Side-chain replacements in a minibinder against a HicA family toxin

The target is a HicA family toxin from a type II toxin-antitoxin system of Chloroflexota.

Target sequence: MSKKPEKTFALIFEKPDRNDIDWDDFITLLIYLGASIRQQGGSAHGIKLRNEYAVFHKPHPGHTLYQADLKRIRRFFTNAAIKKVEK

The binder is a helical miniprotein of 69 residues.

Starting sequence: MSARYRRLLRKVSRLLGVDPDGPARRAFAGLLDRNLRAFPDAVPTERQLRLVRRAFRERYREEARARAR

The two are predicted to dock like this:
């Protein structure tokens, strides 16, 4: 089930760490925030947002974010100065 | 702006179903331009384009509802 960008952002920062956040919802959120995204072969995706750059891997098998990536995703948003999702 | 870039914009606009004269189209053109600047050799995949469409619909949903009334 797809979720709106503001909900996806809230889930990413929710504690305890969730294991059910959809990759496509994450990518949709990034685009909504103005990110530039490139698939770099295989599962790797290069992402640039507000002068921050990171690489995240699309899950396989499955379709949800790796819990191990959540801390790095939060840091990426924080370093890009994203504090909330505005409408 | 090259003819290739304009052709890509038209193709992607049709696939995304955006209003060619609305603020969503202008925002989409800006996103494509930023993406090409960041990653000059990248070509958006069809999957990526569907997610772009979804993100833009979420951003302009309130405007679309106002126009429908």
């Amino acid at each position: 089930m797809s979720k709106k960008p503001e909900k996806t952002f809230a889930l990413i920062f929710e504690k305890p760490d969730r294991n059910d956040i959809d990759w496509d919802d994450f990518i949709t959120l990034l685009i909504y925030l103005g990110a530039s995204i490139r698939q770099q072969g295989g599962s790797a995706h290069g992402i640039k947002l507000r002068n921050e750059y990171a690489v995240f891997h699309k899950p396989h098998p499955g379709h949800t974010l790796y819990q191990a990536d959540l801390k790095r995703i939060r840091r990426f948003f924080t370093n890009a100065a994203i504090k909330k999702v505005e409408k | 702006m090259s003819a290739r870039y304009r052709r890509l914009l038209r193709k992607v606009s049709r696939l995304l179903g955006v209003d060619p004269d609305g603020p969503a189209r202008r925002a989409f053109a800006g996103l494509l331009d930023r993406n090409l600047r960041a990653f000059p050799d990248a070509v958006p995949t069809e999957r990526q384009l569907r997610l772009v469409r979804r993100a833009f619909r979420e951003r302009y949903r309130e405007e679309a509802r106002a126009r429908a009334r």

The site on the target spans a helix and the neighbouring strands. The helix presents acidic D24 and D25, followed by I27, T28, I31 and Y32, while the strands contribute S36, I37, R38, K48 and Y53. Every structure and binding outcome described here comes from computation, and none from measurement. Each round makes one or two replacements in the baseline, the best design so far, which at first is the starting sequence.

Round 1 makes the replacement R47K in the binder's third helix, where the arginine forms a salt bridge with target D24 and lies near the positive charge of target K58. The change is predicted to be harmless but brings no gain, so the baseline stays. Lysine keeps both the bridge and the like-charged neighbour, which suggests that either cation can serve.

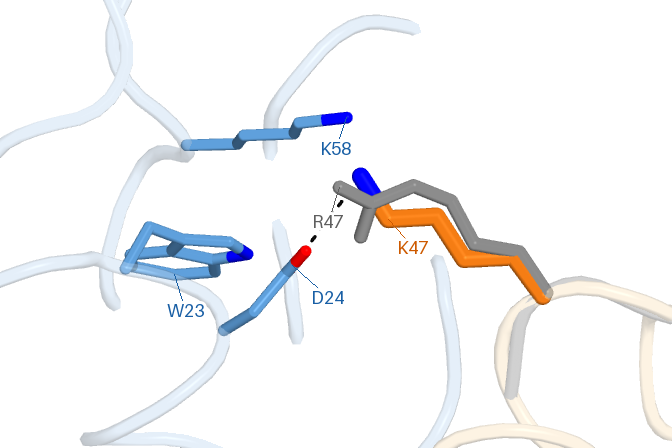
R47K is shown with the old side chain in gray, the new one in orange, and target W23, D24 and K58 in blue. In every panel, a dashed line is a polar contact in that particular model; some don't hold up in repeat predictions, and the text doesn't count them.

Round 2 tries R59N further along that helix. The arginine rests against target Y32 and hydrogen bonds to its backbone. Predicted binding is far weaker, and the variant has no reliable placement on the target. Asparagine can also donate hydrogen bonds, but it is probably too short to reach that backbone while covering the tyrosine.

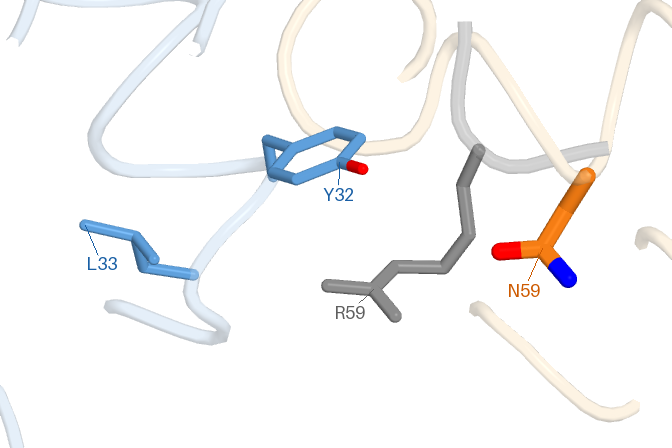
R59N is overlaid on the earlier design's pose, beside target Y32 and L33.

Round 3 combines F39I and F56Y. Binder F39 extends from a loop onto target S36, I37, R38 and Y53, whereas F56, in the third helix, has no consistent partner on the target. The pair is predicted to be very damaging, and the binding geometry becomes uncertain. A branched isoleucine may fit the strands less well than a flat ring, although the added hydroxyl at position 56 could also contribute.

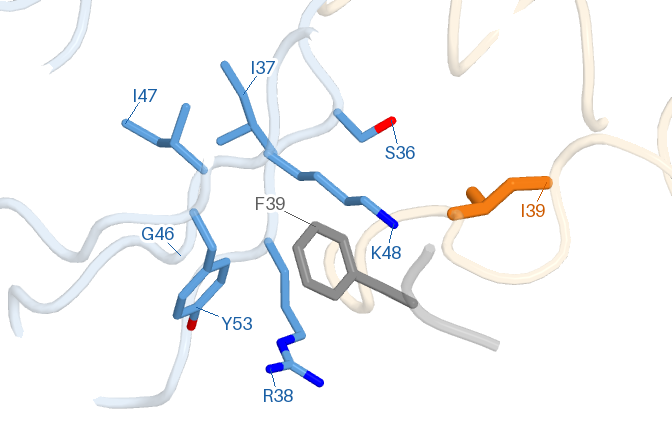
F39I is superimposed on the earlier pose, with target residues including S36, I37, R38 and Y53.

In round 4, L51A shortens a third-helix leucine that lies against target D24 and I27. By the model, this variant is much less likely to bind. No dependable arrangement of the complex emerges. A methyl group presumably leaves bare the patch of target helix that leucine buries.

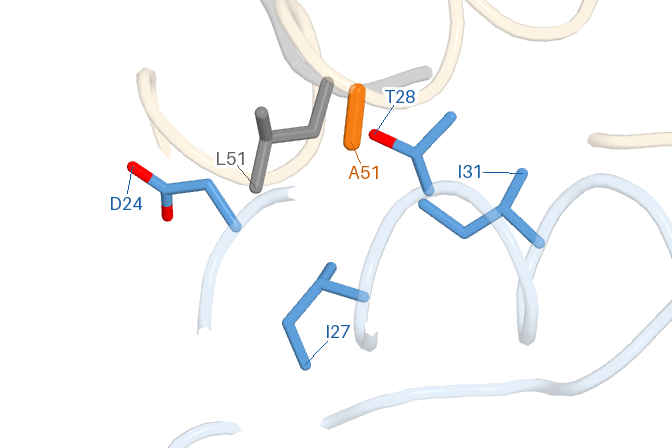
L51A appears opposite target D24, I27, T28 and I31.

Round 5 pairs R47N with R59F, replacing the binder arginines that bridge to target D24 and hold target Y32, respectively. Together they are predicted to destabilize the complex severely, leaving its structure unresolved. Asparagine has no charge to offer the aspartate, and a phenylalanine side chain cannot donate a hydrogen bond to the backbone. Either loss could be responsible.

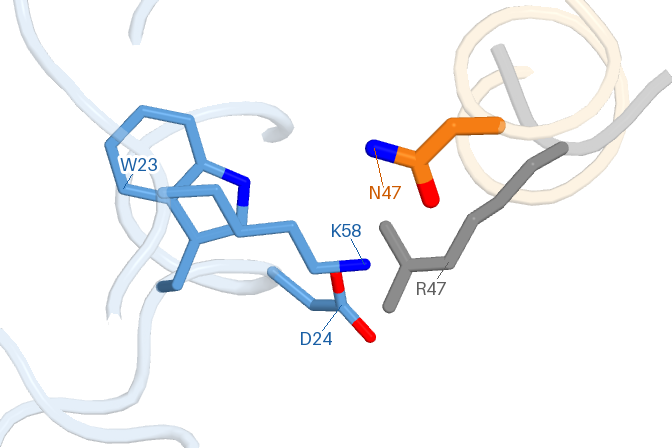
R47N is drawn with target W23, D24 and K58.

Round 6 introduces G30E and V52M. Binder G30, in the second helix, makes no lasting contact with the target, and V52, in the third, touches target I31. The combination is predicted to be advantageous, and both replacements enter the baseline. M52 still meets target I31, and E30 stays out of the interface. Elsewhere, target K48 gains a hydrogen bond from the backbone of binder A38 and contact with binder F39, while binder R65 comes near the like charge of target K4. Flexible methionine may fit the isoleucine better, and glutamate favors a helix more than glycine does, but their effects cannot be separated.

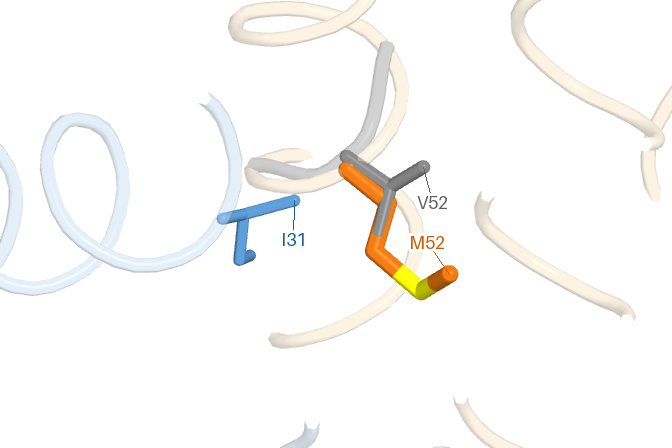
V52M is shown next to target I31.

Round 7 applies L51N and R59M to this new baseline. The leucine covers target D24 and I27, and the arginine engages target Y32. Predicted binding is much weaker, with no trustworthy pose to inspect. Asparagine would bring a polar amide to a nonpolar contact, and methionine would give up the arginine's hydrogen bond. Both positions have already been sensitive to single replacements, so both may matter here.

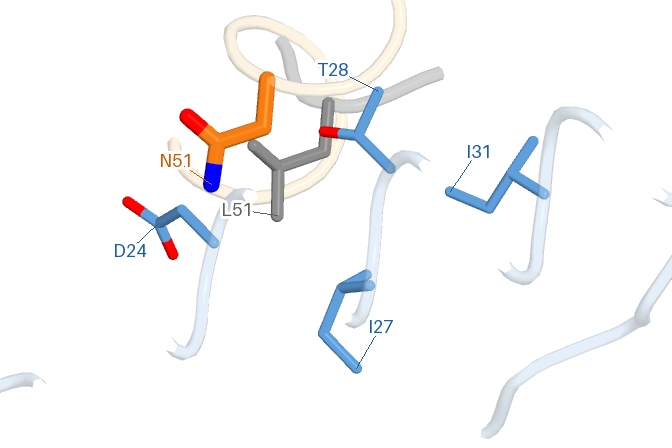
L51N is placed on the earlier pose, facing target D24, I27, T28 and I31.

Round 8 tests F39L with E58Q. The binder's F39 ring lies across the target strands, now including K48, while E58 in the third helix touches target P5 and Y32. This pair is predicted to be very harmful, and the model cannot settle on a docking. Leucine keeps the hydrophobic character, so the ring's shape may be what is missed, though the lost negative charge at position 58 is another candidate.

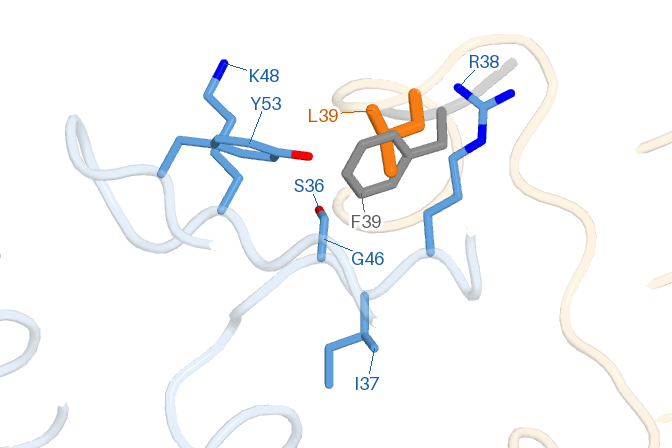
F39L is seen among target S36, I37, R38, G46, K48 and Y53.

Round 9 makes V18I at a binder loop position with no regular target contact. It is predicted to be tolerated, without benefit, and is not kept. The isoleucine also stays clear of the target, so its extra carbon probably has little to affect.

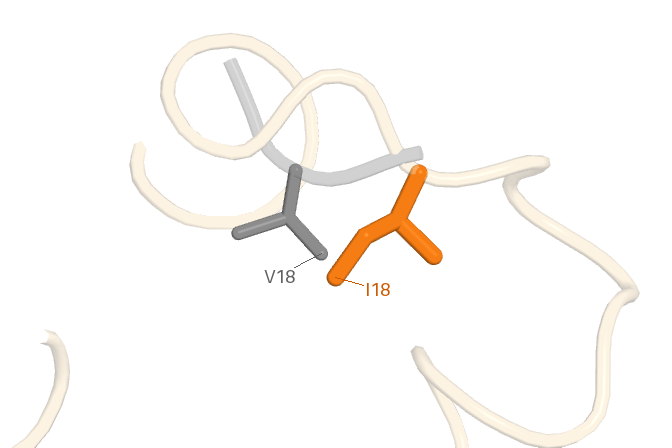
V18I is shown with the old binder overlaid on the new pose and no target residue close enough to draw.

In round 10, A38G removes a methyl group from the binder loop just before F39. The alanine's backbone hydrogen bonds to target K48. Predicted binding is stronger, and G38 joins the baseline. The glycine backbone bonds to both S36 and K48 of the target. Binder N35 also rearranges, giving up its packing against target S36 and its bond to the I37 backbone. It now bonds to the backbones of target I31 and A35, and through its own backbone to S36. Binder R54 loses some packing against target D25. Glycine's small size and wider range of backbone angles plausibly let the loop settle closer to the strands.

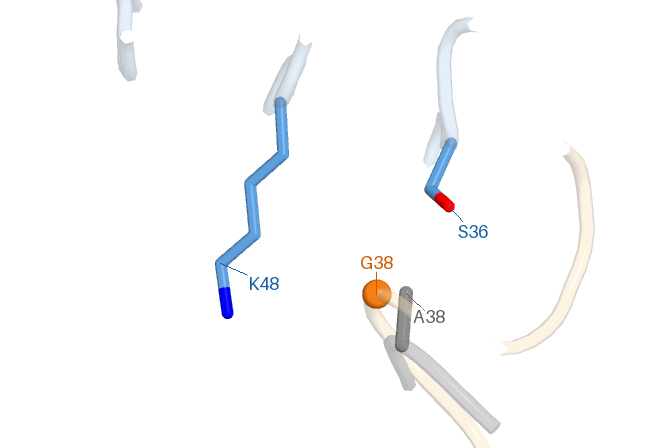
A38G is drawn beside target S36 and K48.

Round 11 changes two residues of that loop, with F39H and A42K. The phenylalanine spans target S36, I37, R38, G46, K48 and Y53, and the alanine touches target R38. By the model, binding becomes far less likely, and no clear pose remains. Histidine is aromatic but smaller and more polar, and lysine would place a positive charge beside the target arginine. Either could disrupt the loop's fit.

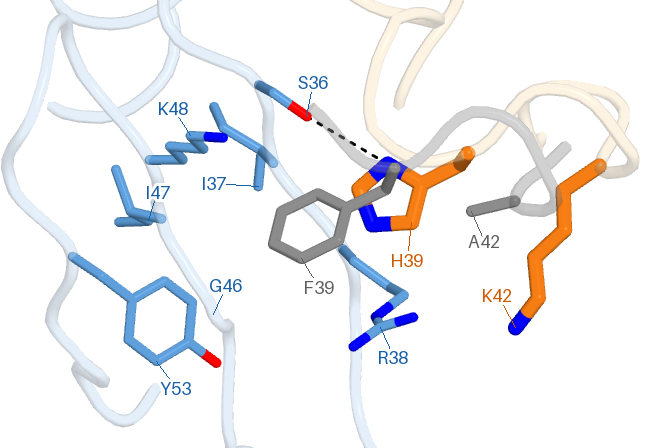
F39H and A42K appear with target residues including S36, R38, K48 and Y53.

Round 12 tries R34Q in the second helix. This binder arginine leans on target G34, and its backbone hydrogen bonds to target S36. Predicted binding is essentially unchanged, so the baseline keeps arginine. Glutamine preserves both interactions, neither of which appears to need a charge.

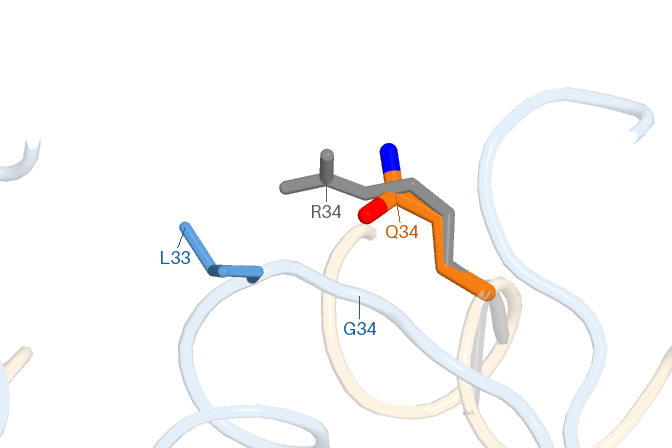
R34Q is shown near target L33 and G34.

Round 13 makes F39Q alone, replacing the binder ring that covers the target strands around R38 and Y53. The replacement is predicted to be highly damaging, and the binder's position can no longer be assigned with confidence. With no second change involved, the loss traces to position 39. A broad, flat, nonpolar side chain seems to be needed, which also fits the paired rounds with isoleucine, leucine and histidine.

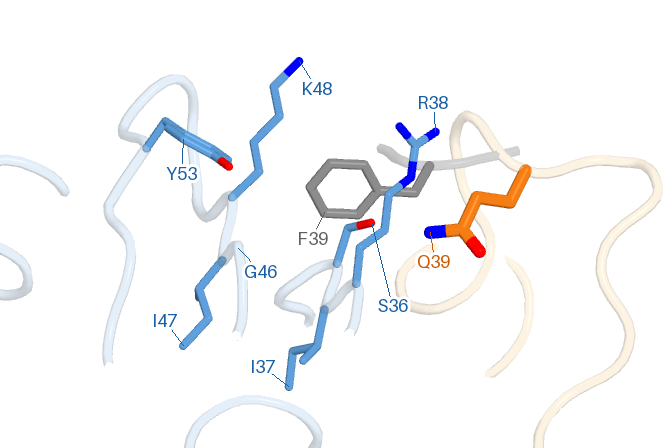
F39Q is set among target residues including I37, R38, G46, K48 and Y53.

Round 14 turns to the third helix with R54N. The arginine forms a salt bridge with target D25 and lies against target T28. The change is predicted to destabilize the complex greatly. Asparagine only grazes target S2 and T28, and the bridge is gone. Binder R61 is no longer close to the like charge of target K4, but any relief seems too small to offset the lost reach and charge.

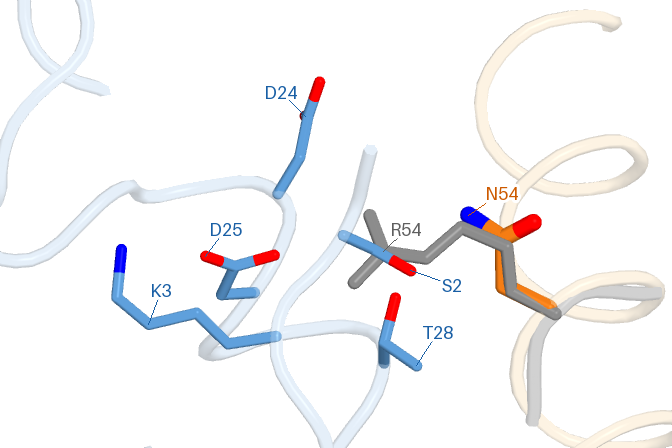
R54N is drawn with target S2, K3, D24, D25 and T28.

Round 15 tests N35Y in the second helix, where the asparagine bonds to the backbones of target I31 and A35 and, by its own backbone, to target S36. It is predicted to be harmful and is dropped. Tyrosine keeps the S36 bond, contacts target I31 and I37, and bonds to the I37 backbone, while binder L31 also reaches target I31. However, binder Q48 loses its bond to the I37 backbone, and binder E62 loses contact with target K87. The bulky ring probably gains packing at the cost of a better polar network.

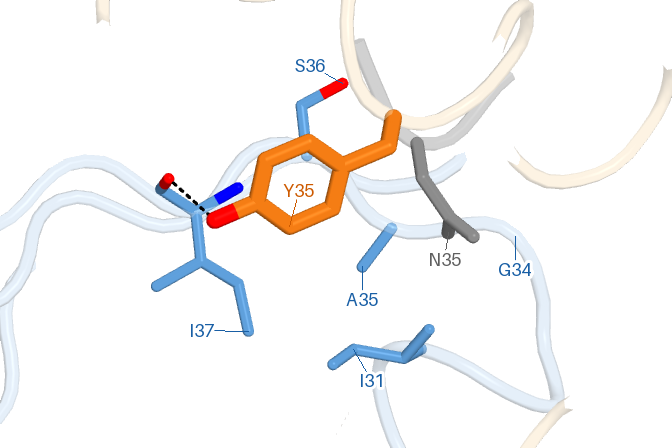
N35Y appears alongside target I31, G34, A35, S36 and I37.

In round 16, F56G removes a third-helix ring that touches target I31 in the current baseline. The removal is predicted to be harmless, though not an improvement, and F56 stays. Glycine makes no persistent contact, but binder L31 now meets target I31 and may compensate. Binder N35 returns to the contacts it had before round 10. The ring at position 56 appears peripheral, unlike the one at 39.

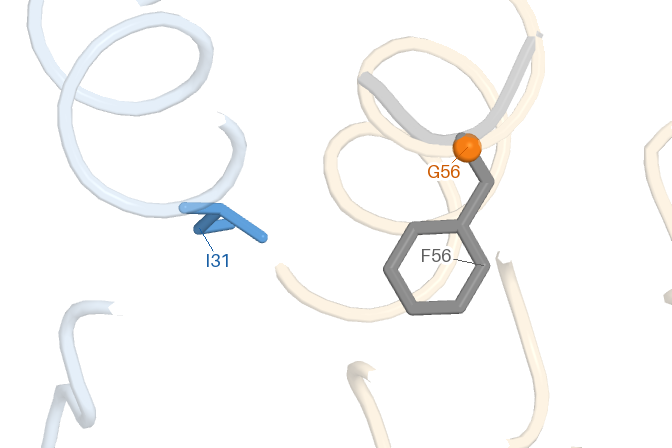
F56G is shown beside target I31.

Round 17 combines N35V with F39L, altering the binder asparagine that bonds to the target backbone at I31 and A35 and the ring that covers the strands. Predicted binding is far weaker, and the model finds no convincing way to seat the binder. The valine side chain cannot hydrogen bond, and leucine lacks a flat face. Both variants carrying F39L fare badly, but neither tests it alone.

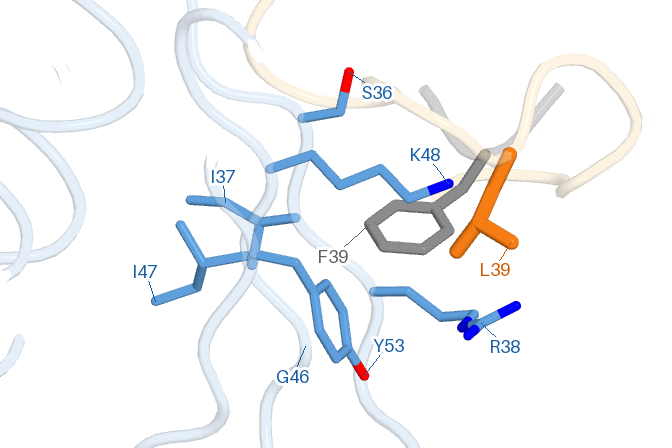
F39L is overlaid on the earlier pose, with target residues including S36, R38, K48 and Y53.

Round 18 makes L15R in the binder's first helix, where the leucine has no sustained contact with the target. The replacement is predicted to be helpful and is carried forward. Arginine makes no such contact either, so the interface does not explain the gain.

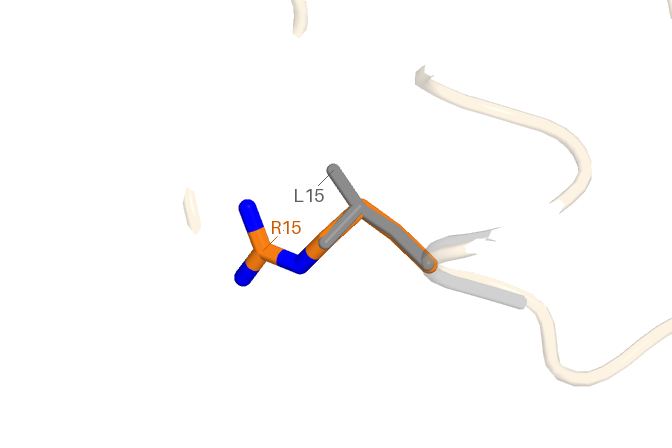
L15R is shown with no target residue near enough to be drawn.

The best design overall carries L15R, G30E, A38G and V52M. Its predicted binding is far stronger than that of the starting design, and its interface is modelled with confidence.

Final sequence: MSARYRRLLRKVSRRLGVDPDGPARRAFAELLDRNLRGFPDAVPTERQLRLMRRAFRERYREEARARAR

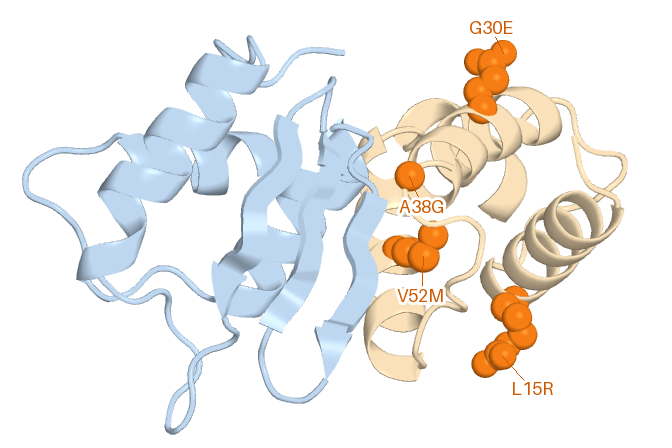
The whole final complex is shown with the target in pale blue, the binder in pale orange, and side chains that differ from the start as orange spheres.

Against the target's strands, the predictions favor phenylalanine at binder position 39, glycine at 38 for close backbone hydrogen bonding, and a compact polar asparagine at 35. Against the target's helix, they favor leucine at binder position 51, a long cation at 54 to pair with target D25, and either arginine or lysine at 47 opposite target D24. Methionine at binder position 52, over target I31, is favored in combination with glutamate at 30. Binder arginines at 59 and 15 are also preferred, although neither is among the final interface contacts.

The predictions leave room for variation at binder positions 18, 34 and 56. They argue against giving up the phenyl ring at 39, shortening the side chains at 51, 54 or 59, and crowding position 35 with a large aromatic group.